# Nanobody variants against a Prosthecobacter GreA/GreB family transcription elongation factor

Target sequence: MSKIHYYDRIRLRPLHTTESSEEDDLCIQIVYPQEADAVAGRISSEAPVGQAALHRKEGETITFNAQGQRMRMRIISIEKHGVTA

Starting nanobody, numbered sequentially along the chain: DVQLVESGGGLVQPGGSLRLSCAYSGSISSIARMDWYRQAPGKERELVAGILMLVFVPADSTNYADSVKGRFTISRDSAKNTVYLQMNSLKPEDTAVYYCNAIKLKGWGTVNYWGQGTQVTVSS

A model of the two together, with the target as the first chain:
């Protein structure tokens, strides 16, 4: 499986204490900081989730701290850059 | 889905202070941003303050309408799943219904969620 690189689109599933569902999934694209647009789902490689996701593979669990909370998410899918326009 | 419940509105004299609360619950992990809006009678709803959320940046990424800068502060307590709007030096022109809004990423689009609103009245 290929690793997450810049401009890849990824689906992340939060890991809760009870059950996770696809309604909680976070769909983002990792970009350079100057291209970030949180509402468009374009997330800086320097943001906590971006740092944790870069170079990881589908199926891996990532852990990062954001806004005083420790977050755990599973990488559900990776759409490699250039797959769709 | 996301539920938002505002509280803390009321009647206050000019120069006074109020703190609004917006409790959020449900599927909250993909909330990208939370905002306070207000709408005075006969006017359009306007953005007051906003804060970027959990997965994107540290909590210090806030923005404000020019008319409230230096008087209002948006903050949050992630342990309580609550966003606050501290309103100081209130003026009659701040009289409005204040709404909490969440912008959630869903798939490759967005969904907006709104609270019911809480009335703030600034009057002598």
């Amino acid at each position: 499986m290929s690793k997450i690189h810049y401009y890849d689109r990824i689906r992340l599933r939060p890991l809760h204490t009870t059950e996770s569902s696809e309604e909680d999934d976070l769909c983002i694209q990792i970009v350079y900081p100057q291209e970030a647009d949180a509402v468009a789902g374009r997330i800086s490689s320097e943001a906590p989730v971006g740092q944790a996701a870069l170079h990881r593979k589908e199926g891996e669990t990532i852990t990062f701290n954001a806004q005083g909370q420790r977050m755990r998410m599973r990488i559900i899918s990776i759409e490699k850059h250039g797959v769709t326009a | 889905d996301v539920q938002l419940v505002e509280s803390g509105g009321g009647l206050v004299q000019p120069g006074g202070s109020l703190r609004l609360s917006c409790a959020y619950s449900g599927s909250i992990s993909s909330i990208a941003r939370m905002d306070w809006y207000r709408q005075a009678p006969g006017k359009e709803r306007e953005l007051v303050a906003g804060i970027l959320m959990l997965v994107f940046v540290p909590a210090d990424s806030t923005n404000y309408a020019d008319s409230v800068k230096g008087r209002f502060t948006i903050s949050r307590d992630s342990a309580k799943n609550t966003v606050y709007l501290q309103m100081n030096s209130l003026k009659p022109e701040d009289t409005a219904v204040y709404y909490c809004n969440a912008i959630k990423l869903k798939g490759w689009g967005t969904v907006n969620y709104w609270g019911q609103g809480t009335q703030v009245t600034v009057s002598s």

All structures and outcomes described here were computed, and none was measured.

## W108E

W108, in the binder's CDR3, lay against target residues R9, C27 and I28. Changing it to glutamate was predicted to destabilize the complex. The variant could not be placed reliably on the target, suggesting that a possible charge pair with R9 was no substitute for the broad indole ring.

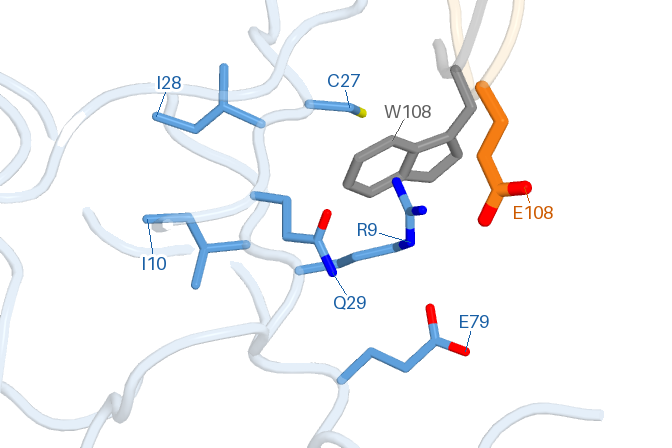
W108E near target R9, C27 and I28, with the old side chain gray, the new one orange and target residues blue. Each close-up shows one of several predicted models, with close polar atoms joined by dashes; the text follows the consensus of the predictions, so the two can differ.

## F56V

In CDR2, F56 contacted target A38 and I43. Valine here scored about level with the starting design, which remained the current lead. V56 touched target L26 and I43, while binder V55 lost L26. In this background, a smaller hydrophobic residue appeared sufficient.

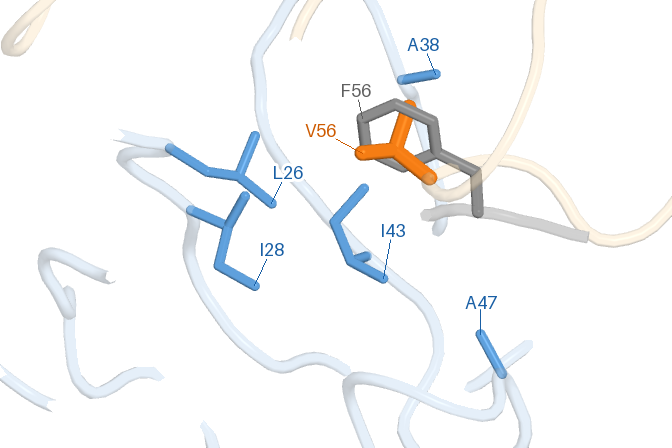
F56V beside target L26, A38 and I43.

## L105D

CDR3 residue L105 rested on target L26 and V39. The calculation strongly disfavored aspartate here, and no dependable binding mode emerged. Burying a charge against two hydrophobic side chains was probably too costly.

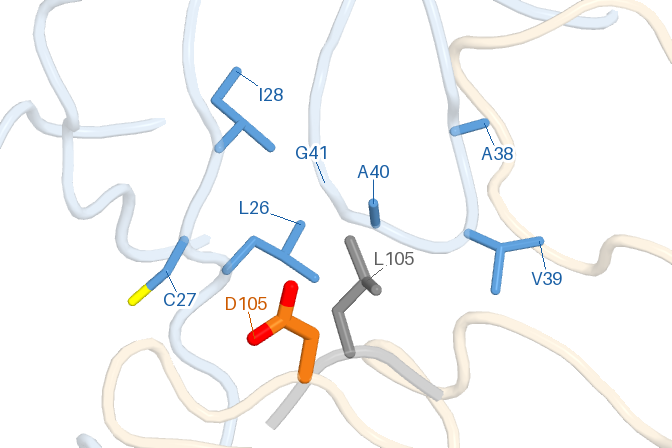
L105D with target L26 and V39.

## W108S

Serine replaced the binder tryptophan that covered target R9, C27 and I28. This variant scored below the starting design, and its position on the target was uncertain. Since both a charged and a neutral replacement fared poorly, loss of the ring's packing surface was the likely common cause.

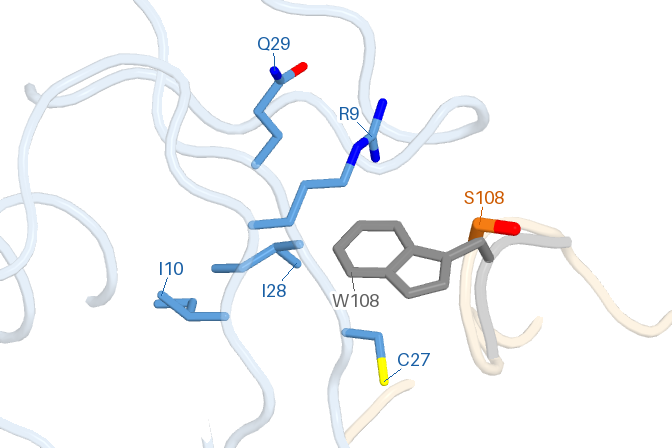
W108S near target R9, C27 and I28.

## S29G

S29, in CDR1, only grazed target P14 and D24. Glycine was predicted to stabilize the complex, and S29G became the current lead.

G29 merely brushed target M71, but CDR2 gained contacts: V55 formed a backbone-to-backbone hydrogen bond with target V49 and met A66, while binder P58 reached target E46. Binder V55, F56 and I103 lost target L26, A38 and V39, respectively. Glycine's backbone freedom may have let the neighboring loops settle differently.

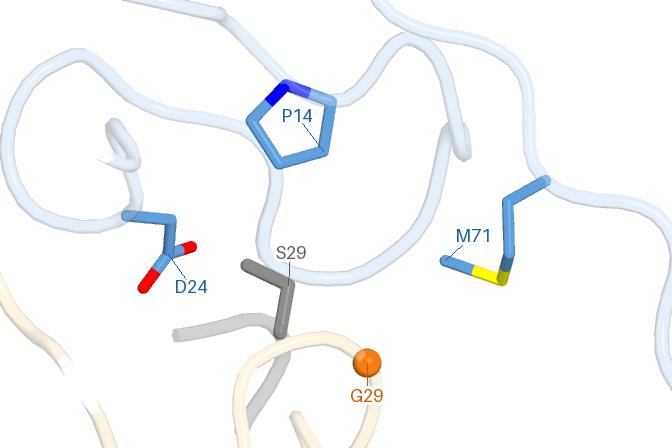
S29G with target P14, D24 and M71.

## S30N

Binder S30 made a faint contact with target L26. Asparagine left the predicted stability essentially unchanged and was not kept. N30 hydrogen-bonded to the backbone of target D25, and binder R76 to target Q67. However, binder V55 lost its bond to target V49 and binder S78 left Q67, so gains and losses may have cancelled.

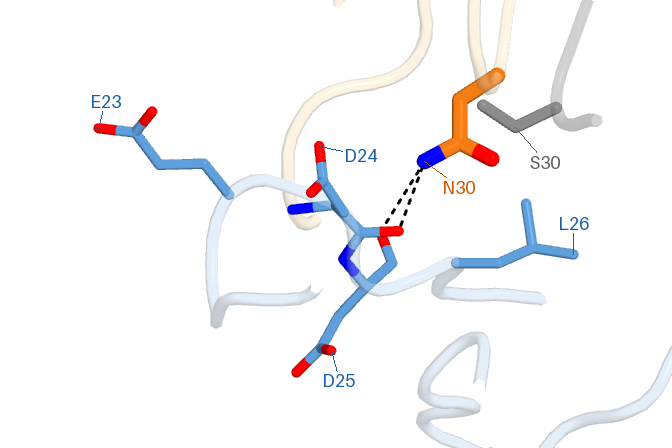
S30N beside target D25 and L26.

## R33Y

R33, in CDR1, leaned against target V39. With tyrosine there, the variant scored below the current lead. Y33 still met V39, but binder V55 lost its hydrogen bond to target V49, and binder P58 left target E46. The rigid ring may have disturbed CDR2 while adding little of its own.

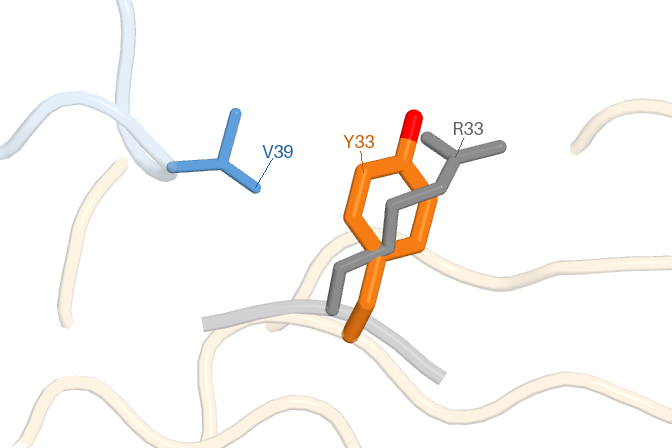
R33Y next to target V39.

## G107P

The backbone of CDR3 residue G107 hydrogen-bonded to the backbones of target D25 and C27. Proline was predicted to destabilize the complex greatly, and no reliable arrangement was found. It lacks an amide hydrogen and restricts backbone angles, either of which could prevent this pairing.

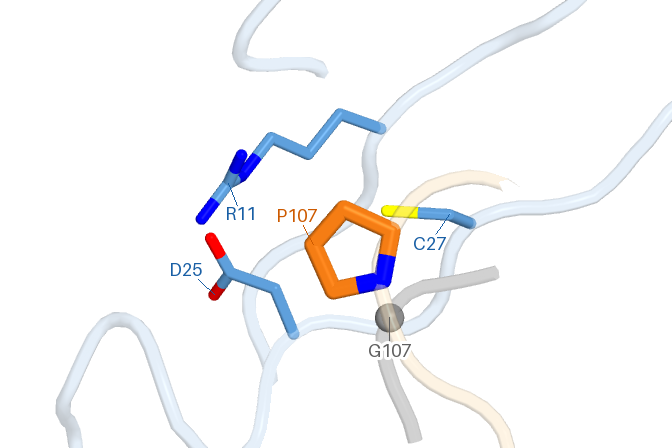
G107P with target R11, D25 and C27.

## G107W

The same binder glycine, paired with target D25 and C27, was changed to tryptophan. The variant scored far below the current lead and had no trustworthy placement. Tryptophan retains the amide hydrogen, so the two changes together suggested a need for glycine's small size or unusual backbone angles.

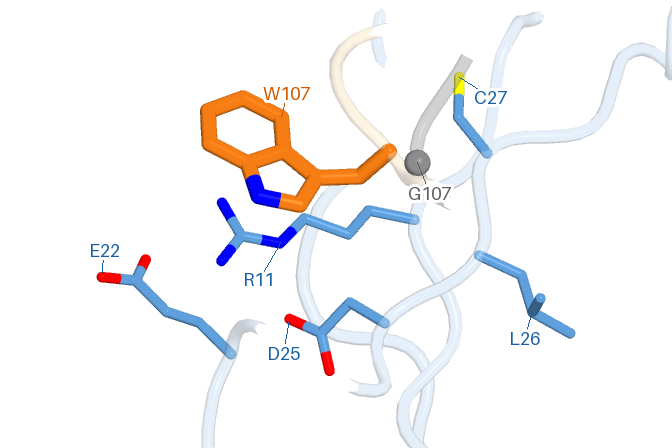
G107W near target R11, E22, D25 and C27.

## A32S

A32, in CDR1, lightly touched target A38. Serine was strongly disfavored by the calculation. S32 contacted target V39 and hydrogen-bonded to its backbone, but the binder shifted. Binder L52 and L54 moved onto target A38, while V55 lost its bond to target V49 and its packing against F64 and A66. The new bond apparently came at the expense of a better seat for CDR2.

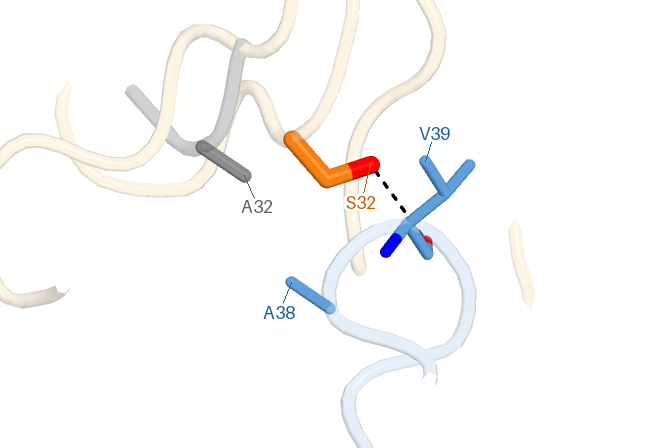
A32S beside target A38 and V39.

## I28L

The binder's I28, in CDR1, skimmed target Q67 and Q69. Its isomer leucine was predicted to destabilize the complex. L28 held no consistent target contact. Binder P58 and S78 lost target E46 and Q67, respectively, although binder I103 regained target V39. The altered branching may have acted indirectly, through loop shape.

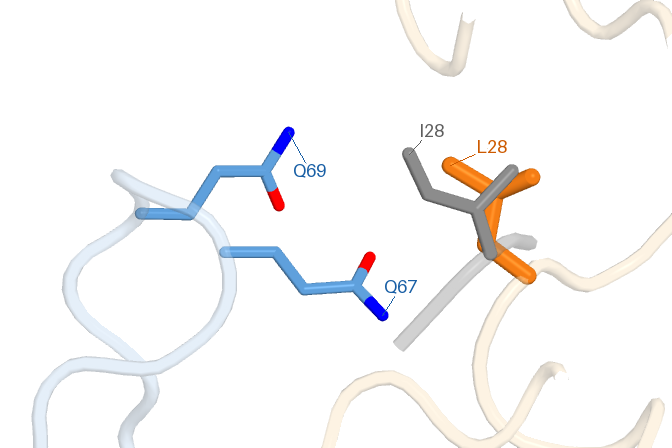
Binder I28L with target Q67 and Q69.

## F56I

In the current lead, binder F56 sat against target L26, I43 and V49. The calculation disfavored isoleucine here. I56 kept those partners and added target I28, F64 and M73, but the binder moved, and V55 lost its bond to target V49 and its contacts with F64 and A66.

Valine had been tolerated before S29G, so an aromatic ring may not be essential. More likely, isoleucine's wider contacts displaced its neighbor V55.

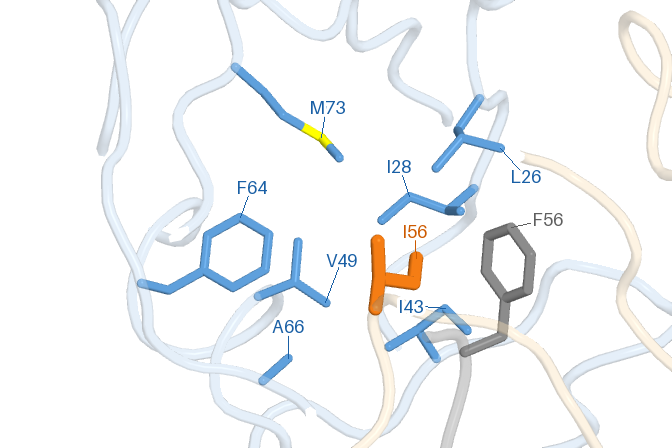
F56I among target L26, I43, V49 and F64, with the old binder laid onto the new pose.

## I31T

CDR1 residue I31 had only a glancing contact with target Q67. The threonine variant scored below the current lead. T31 found no lasting partner, the binder shifted, and V55 again parted from target V49, F64 and A66. Isoleucine may have supported the loops from within the binder.

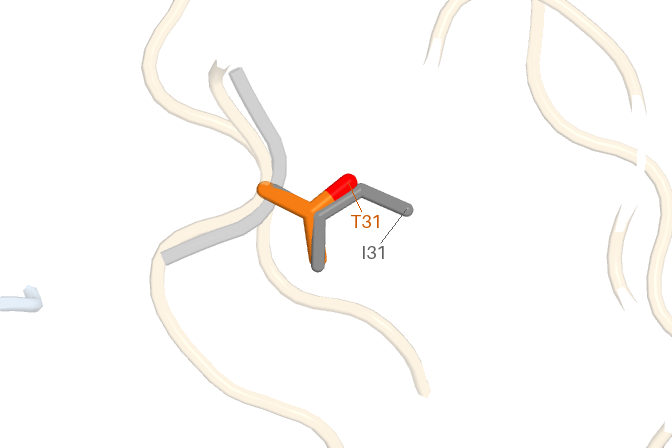
I31T with the old binder laid onto the new pose and no target residue near enough to draw.

## L105M

Methionine replaced the binder leucine lying on target L26 and V39. This change was predicted to destabilize the complex. M105 made only weak contacts with target L26, C27, A38 and G41, and binder V55 lost its hold on target V49, F64 and A66. Taken with L105D, this suggested that leucine's shape mattered as well as its hydrophobicity.

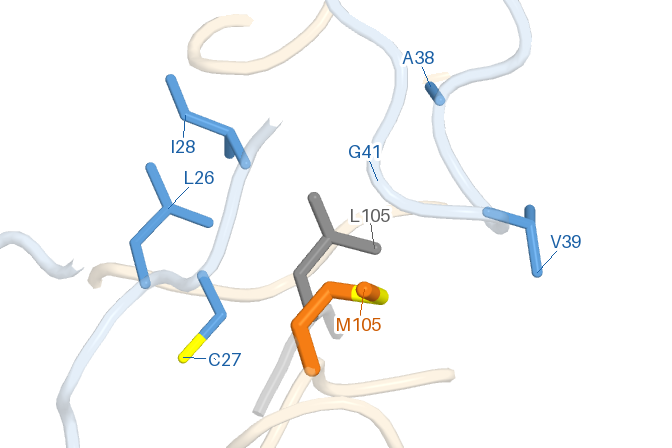
L105M near target L26, C27, A38, V39 and G41.

## I28T

Binder I28, at the fringe of target Q67 and Q69, was changed to threonine. The calculation strongly favored this variant, making I28T+S29G the current lead.

T28 had no persistent target contact, but binder L54 gained a backbone hydrogen bond to target Q67, and binder V55 reached target M71. Leucine had also given up the glutamine contacts, so their removal alone could not explain the gain. A smaller, more polar residue that kept isoleucine's β-branching may have helped CDR2 fit.

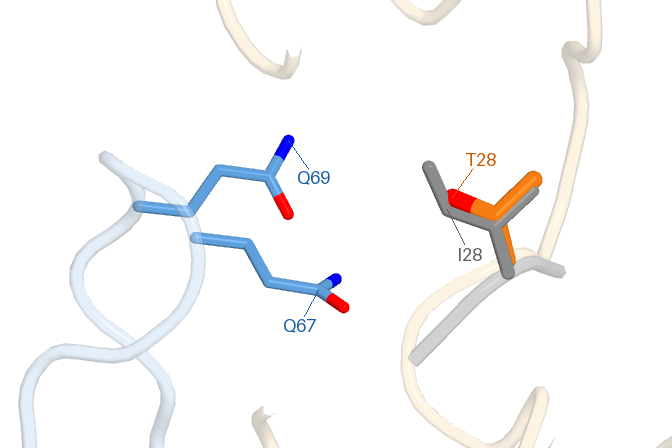
Binder I28T with target Q67 and Q69.

## M53H

M53, in CDR2, lay along target Q67. Histidine here scored far below the current lead. H53 scarcely reached Q67, perhaps because its ring could not follow methionine's flexible path, though that alone hardly explained so large an effect.

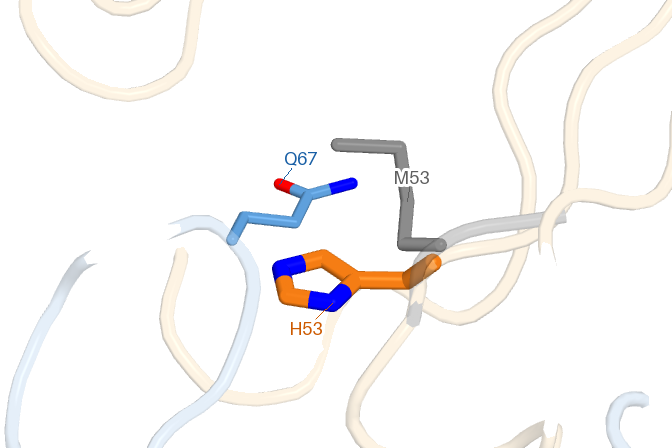
M53H next to target Q67.

## I28T+S29G

The best design overall carried I28T+S29G. It scored far above the starting nanobody, and its interface was predicted with confidence.

Final sequence: DVQLVESGGGLVQPGGSLRLSCAYSGSTGSIARMDWYRQAPGKERELVAGILMLVFVPADSTNYADSVKGRFTISRDSAKNTVYLQMNSLKPEDTAVYYCNAIKLKGWGTVNYWGQGTQVTVSS

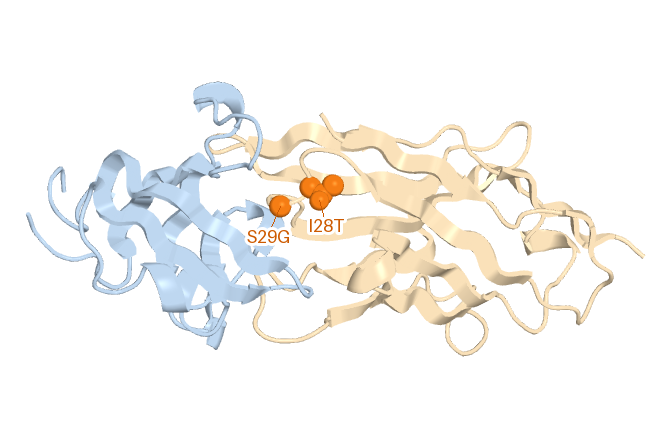
The whole final complex, with the target pale blue, the binder pale orange and I28T+S29G as orange spheres.

The predictions favored a binder that met this target with hydrophobic packing and backbone hydrogen bonds. In CDR3, that meant leucine at 105 against target L26 and V39, glycine at 107 paired with target D25 and C27, and tryptophan at 108 over target R9, C27 and I28. In CDR2, it meant methionine at 53 along target Q67, valine at 55 bonded to target V49 and seated against F64, A66 and M71, and a hydrophobic residue at 56 that left V55 in place.

Both gains came from smaller CDR1 residues, T28 and G29, which hardly touched the target and seemed to act through CDR2. The calculation disfavored replacing binder G107, putting polar residues at 31, 32, 105 or 108, and introducing rings at 33 or 53. Even conservative changes such as I28L and L105M were disfavored, and new contacts brought no predicted gain when they cost V55 its backbone bond to the target.